# Designing a minibinder for a Corynebacterium Wbl protein

The target is a 4Fe-4S Wbl-type domain-containing protein from Corynebacterium, and the binder is a 63-residue miniprotein.

Target sequence: MKANSTTPAPAHTWITDAACIEDDPRDYDVDAPFLRALSEKQLDSTYAWQRITNLKCTACPVAHLCAVDALHHKDIEVFRGGLPMFSRHSRGPSLRRIIEPLLHRVAAGESVEELQTIAFGALLRYVSK

Starting binder: QSSRYNGSLGFTRDQALIPRELIKKAKASAEGLEEAKRAARRELTPDQAEFVIEILEILAAKR

This is the structural model for those sequences.
Amino acid sequence: MKANSTTPAPAHTWITDAACIEDDPRDYDVDAPFLRALSEKQLDSTYAWQRITNLKCTACPVAHLCAVDALHHKDIEVFRGGLPMFSRHSRGPSLRRIIEPLLHRVAAGESVEELQTIAFGALLRYVSK
Amino acid sequence: QSSRYNGSLGFTRDQALIPRELIKKAKASAEGLEEAKRAARRELTPDQAEFVIEILEILAAKR
């Protein structure tokens, strides 16, 4: 078995090191404005990109642990590890299939910024089809 | 369901806002920490409060 990087500490002590710990948690919602900006009809790539890159997740020292936790709990409708975890409805399953492999790479310690760039490109290609 | 505290503890969207204010109090002073712990116990379920109080104590100790 790999080192236990995929299992958060029992006391959730890593959470206190999160860059977002003092932010309003609603700032990290995958909300309706973001979803509309990723739709063919109302595509706004500038807004969507800014929403992703303006998160404190980009430089968070525990982004990899956040990603592990999010994969374990199968979070929805929230940004975790710097990436959007979509709902289980409508386009959500297709979008999750794009994001989950990239979130696994965040969990492995790869650069959040680089993975945000890759994720955004893949999301744009999906919605432009 | 959009709470970073949402795991198995069942924070509602409104309950997820509570820890942010409590963290501010806890970091401000020792009296603020004790007030924040009392507020957590008042506003949250016992399991939720225990989780939040642990976070408050760790963050207060880092000051």

The site on the target includes helical residues such as I15, T16, D17, P25, R26 and H73, loop residues C20 through D24, D29, D75 and I76, and strand residues E77, V78 and R80. It mixes acidic side chains with nonpolar ones.

All structures and outcomes described here are computational predictions, not laboratory measurements.

## K62R

Q: The starting binder has no reliably predicted position on the target. What happens when its K62, in helix 3, becomes arginine?

A: K62R ranks higher and becomes the current lead. The binder now adopts a defined pose, with R62 forming a salt bridge to target D17 and hydrogen bonds to target T16, including its backbone. Lysine is also positive, so the advantage probably lies in arginine's longer reach and broader set of hydrogen-bond donors.

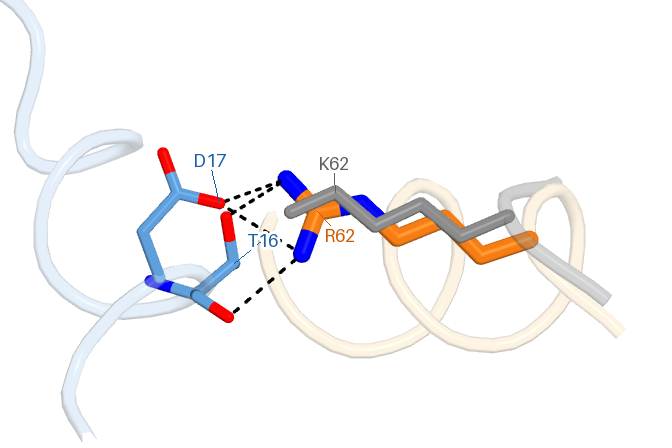
K62R beside target T16 and D17, with the old side chain gray, the new one orange and target residues blue. Dashes in these pictures mark polar contacts in a single prediction; some don't hold up in repeat predictions, and the text doesn't count them.

## L59I

Q: How does the design fare when binder L59, also in helix 3, changes to its isomer isoleucine?

A: L59I ranks far lower, so leucine stays. L59 rests against target T16 in the current lead, whereas the mutant cannot be placed with confidence. Isoleucine branches closer to the backbone, which may spoil the fit of this helix against the target.

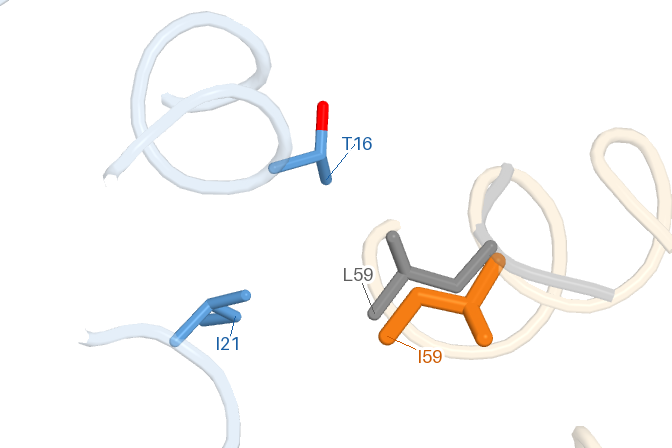
L59I overlaid on the earlier pose, with target T16 and I21.

## R62L

Q: What follows from putting leucine at binder position 62?

A: The calculation strongly disfavors R62L, and arginine is retained. Leucine's side chain can supply neither the hydrogen bonds to target T16 nor the salt bridge to D17, and the pose becomes uncertain again. Together with the lysine result, this suggests a specific need for arginine's guanidinium group.

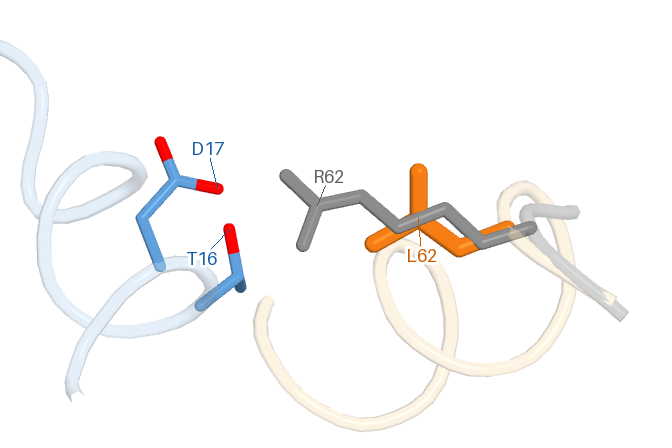
R62L overlaid on the earlier pose, with target T16 and D17.

## S3A

Q: Binder S3 lies in the N-terminal loop. What does alanine do here?

A: S3A ranks about the same and is not adopted. Serine only grazes target D75 and R80, and alanine has no consistent partner. The pose shifts, with binder Q1 meeting target P25 while binder R4 loses its packing against target C20. The serine hydroxyl appears to contribute little.

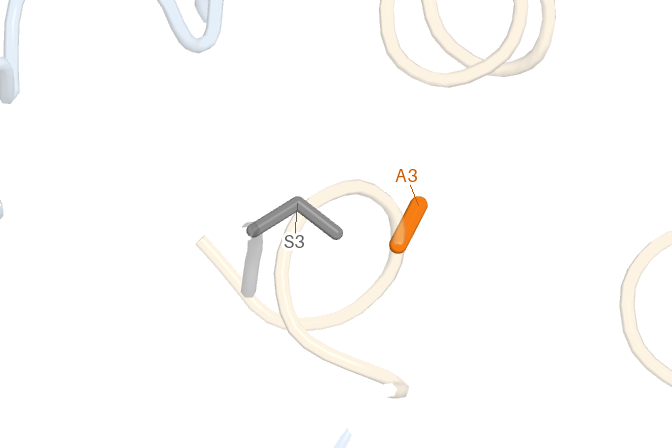
S3A with the old binder overlaid on the new pose and no target residue near enough to draw.

## R20W

Q: What is the effect of replacing binder R20, in helix 1, with tryptophan?

A: R20W is predicted to boost binding greatly and joins the current lead. Arginine lies against target D23 and D24, with a salt bridge to D24 and a hydrogen bond to the E22 backbone. Tryptophan gives up the salt bridge, keeps the other contacts and extends over target P25. Its broad ring, well suited to lying against proline, seems to outweigh both the lost charge and the lost packing of binder F51 against target I15.

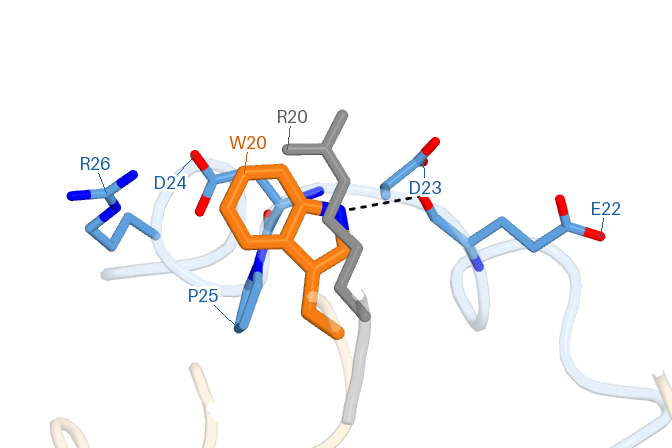
R20W with target E22, D23, D24, P25 and R26.

## L17F

Q: Binder L17 sits about a turn away in helix 1. How does phenylalanine compare?

A: With L17F the modelled interface deteriorates sharply, and the lead is unchanged. Both side chains touch target P25 and R26. Elsewhere, binder F51 regains target I15, but binder S2 and I55 lose their packing against target D75 and I15, respectively. The larger ring may alter how the rest of the binder sits.

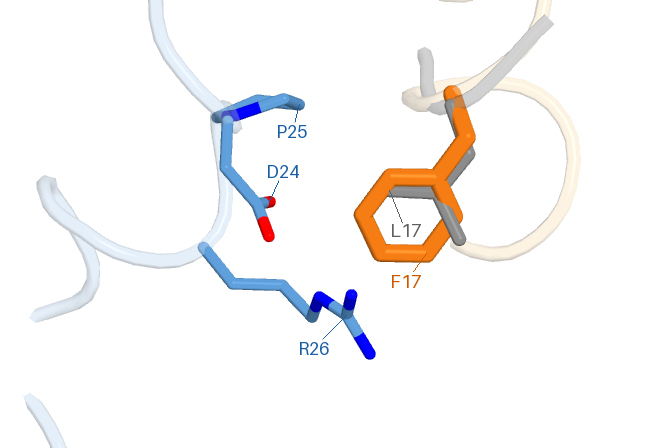
L17F with target D24, P25 and R26.

## G7K

Q: What happens when G7, in the binder's N-terminal loop, becomes lysine?

A: G7K ranks lower and is set aside. Glycine just brushes target D69 and H73, while lysine settles against H73. Although binder F51 also gains target I15, binder Y5 and I55 lose it, and binder S2 parts from target D75. Glycine's flexibility may help the loop arrange these contacts.

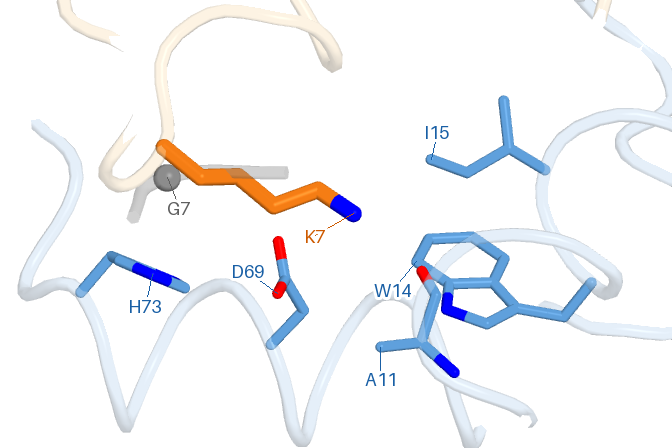
G7K with target A11, W14, I15, D69 and H73.

## W20D

Q: How does aspartate do in place of binder W20?

A: W20D is expected to be a much weaker binder, so tryptophan remains. W20 spans target E22 through P25, but with aspartate no dependable pose emerges. A short, negative side chain covers little surface and is probably repelled by this acidic stretch, a problem neither arginine nor tryptophan faces.

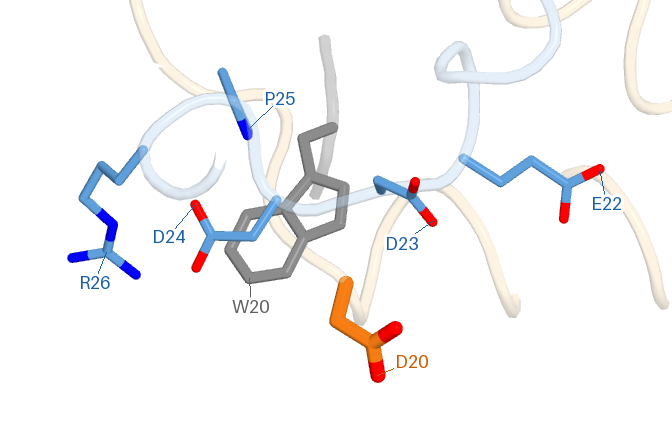
W20D overlaid on the earlier pose, with target E22 through R26.

## Y5L

Q: What comes of exchanging the binder's loop residue Y5 for leucine?

A: Y5L is disfavored by the calculation and is not kept. Either residue contacts target I15, and binder F51 gains packing there too, so the contacts alone do not explain the decline. Tyrosine's larger, flatter surface may simply fit better.

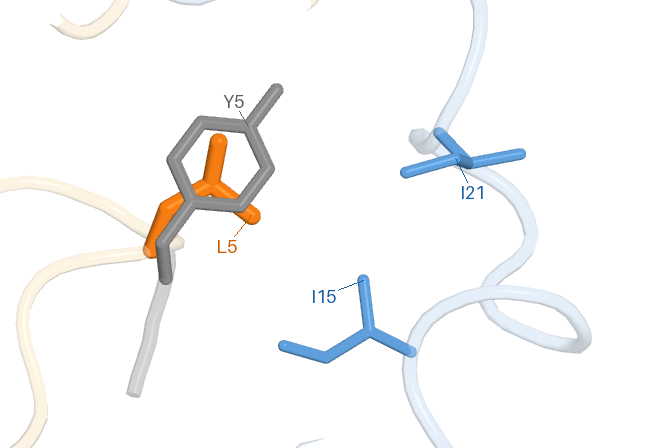
Y5L with target I15 and I21.

## F51I

Q: Binder F51 belongs to helix 3. What does a change to isoleucine bring?

A: F51I is predicted to diminish binding substantially, and phenylalanine stays. F51 makes only glancing contact with target I15, whereas isoleucine meets target H12 in a shifted pose. Binder S2 loses its packing against target D75 and a hydrogen bond to the I76 backbone, and binder R4 leaves target P25. A residue with little direct contact can apparently still influence the whole pose.

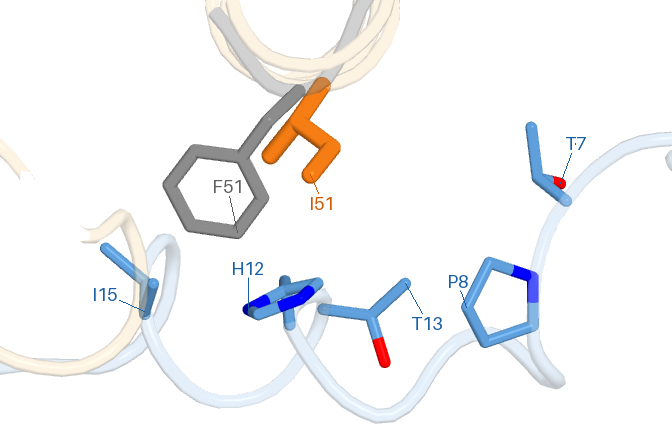
F51I with target T7, P8, H12, T13 and I15.

## R4Q

Q: How does the design respond when binder R4, in the N-terminal loop, becomes glutamine?

A: R4Q ranks lower, leaving arginine in place. R4 hydrogen-bonds to the backbone of target C20, I21 and D23 and lies against C20 and P25. Glutamine merely skims target I15, C20, P25 and Y28. The pose moves, and binder S2 loses a hydrogen bond to the target I76 backbone. Glutamine likely lacks the length and donors to engage several backbone carbonyls at once.

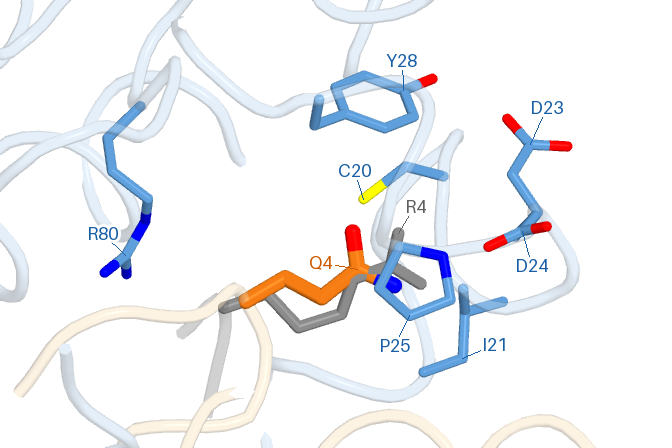
R4Q with target C20, I21, D23, D24, P25, Y28 and R80.

## F11L

Q: What results from changing the binder's loop residue F11 to leucine?

A: The modelled interface improves, and F11L is carried forward. Neither side chain touches the target consistently. However, binder R4 gains contact with target I15, and binder N6 now touches and hydrogen-bonds to target D75, while the backbone of binder S8 loses its hydrogen bond to target H73. The benefit is presumably indirect, through a resettling of the loop.

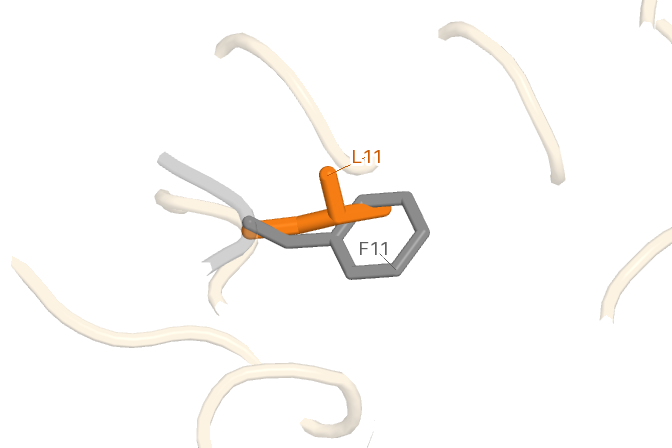
F11L, with no target residue near enough to draw.

## N6Y

Q: What does tyrosine do in place of binder N6, in the same loop?

A: N6Y is expected to be a weaker binder and is dropped. Asparagine's hydrogen bond and packing with target D75 give way to a faint contact with target I21. In the shifted pose, binder S8 meets target H73, but binder Q1 loses its hydrogen bonds to target D29 and E77, and binder R4 leaves target I15. A compact amide seems the better partner for D75's carboxylate.

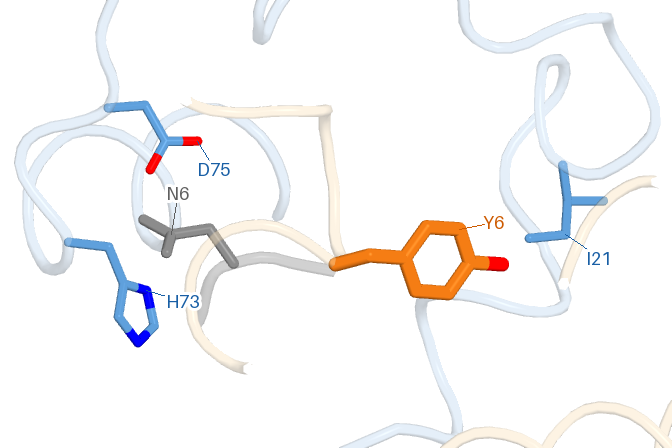
N6Y with target I21, H73 and D75.

## Y5A

Q: How does alanine compare with tyrosine at binder position 5?

A: Y5A ranks far lower, so tyrosine is kept. Contact with target I15 disappears at this position, the pose shifts, and binder Q1 loses its hold on target D29 and E77. Leucine, which still reaches I15, costs less in the earlier lead, suggesting that side-chain bulk here helps seat the loop.

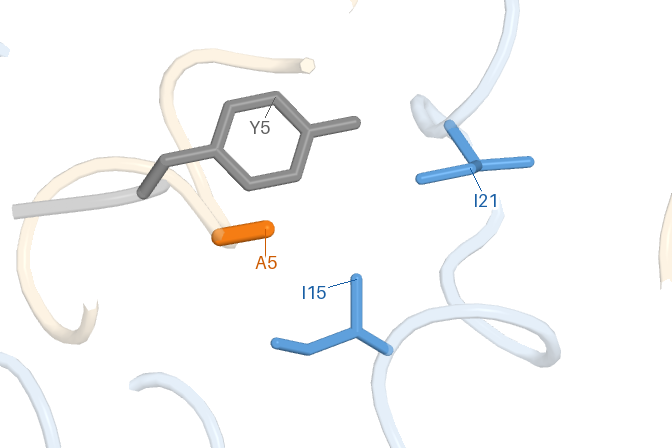
Y5A with target I15 and I21.

## S2M

Q: Near the binder's N-terminus, what happens if S2 becomes methionine?

A: The calculation disfavors S2M, and serine remains. S2 nestles against target D75 and hydrogen-bonds to the target I76 backbone through both its own backbone and its side chain. Methionine makes no lasting contact, and binder Q1 also lets go of target D29 and E77. A small hydroxyl-bearing residue probably allows the chains to approach closely.

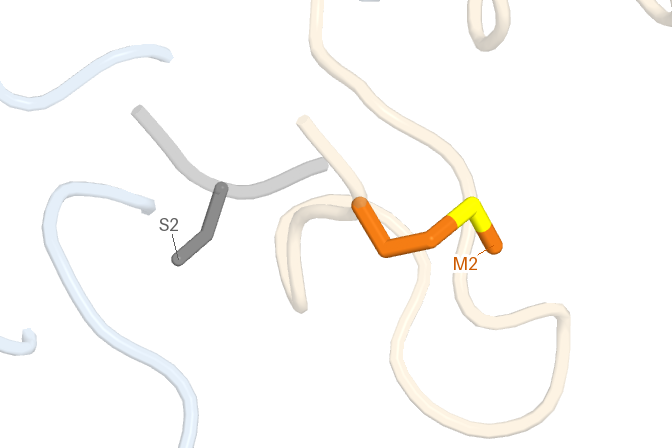
S2M with the old binder overlaid on the new pose and no target residue near enough to draw.

## L17M

Q: Back in helix 1, how does methionine fare at binder position 17?

A: L17M is predicted to diminish binding and is not adopted. Contact with target P25 and R26 persists, but the N-terminal loop rearranges. Binder Q1 loses its hydrogen bonds to target D29 and E77, binder S2 trades packing at target D75 for a hydrogen bond to D29, and binder R4 gains target Y28 and R80. As with phenylalanine, a different shape here seems to disturb contacts farther away.

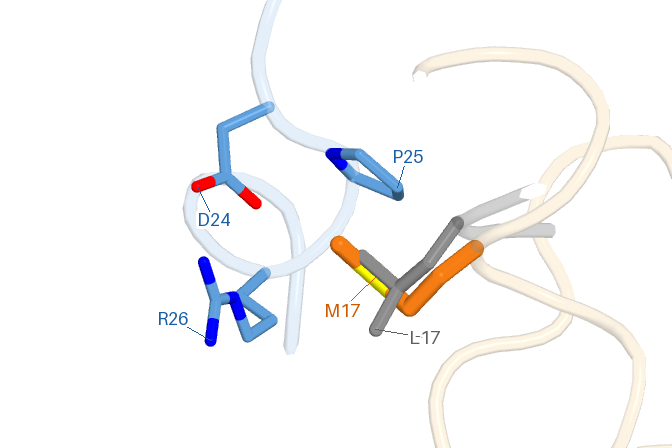
L17M with target D24, P25 and R26.

## L44F

Q: Binder L44 lies in a loop ahead of helix 3. What is the effect of phenylalanine?

A: L44F ranks higher and becomes the current lead. Neither residue has a steady partner on the target, yet binder R13 gains packing against target P25, binder L59 meets target I21, and binder R4 picks up a hydrogen bond to the I21 backbone. The ring may adjust the binder's internal packing and thus how its surface meets the target.

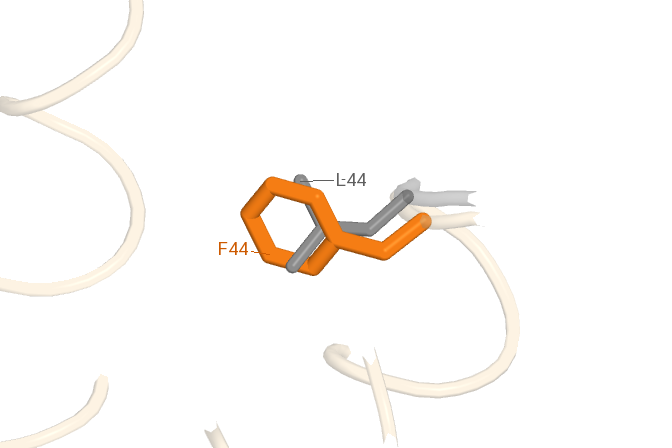
L44F, with no target residue near enough to draw.

## The final design

The best design combines K62R, R20W, F11L and L44F. It ranks far higher than the start, and its interface is predicted with confidence.

Final sequence: QSSRYNGSLGLTRDQALIPWELIKKAKASAEGLEEAKRAARREFTPDQAEFVIEILEILAARR

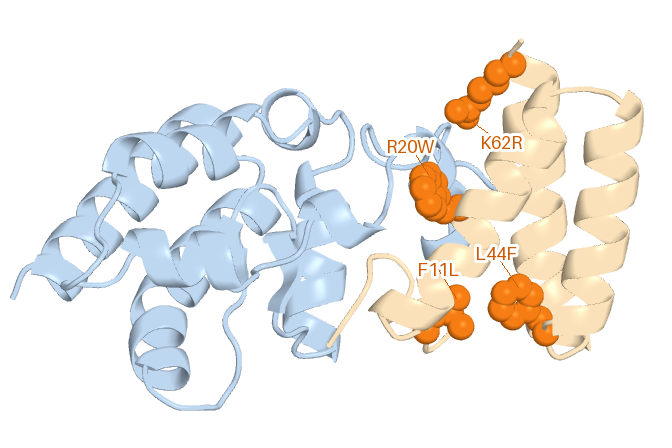
The final complex, with the target pale blue, the binder pale orange and side chains that differ from the start as orange spheres.

## What this target wants from a binder

On the binder's helices, the predictions favor arginine at 62 for target T16 and D17, tryptophan at 20 across target E22 through P25, and leucine at 17 against target P25 and R26. Binder I23, I55, I58 and L59 cover the patch formed by target I15, T16 and I21. Binder R13 and K27 form salt bridges with target D29 and E22, respectively, though neither is tested by mutation.

In the binder's N-terminal loop, the calculation prefers small polar residues at 2 and 6 beside target D75, arginine at 4 for the target backbone, tyrosine at 5 against target I15, and glycine at 7. Binder L11, F44 and F51 are also favored despite little or no direct contact.

The predictions argue against aspartate at binder position 20, lysine or leucine at 62, shorter side chains at 4 and 5, bulkier ones at 2, 6 and 7, and even conservative-looking hydrophobic swaps at 17, 51 and 59.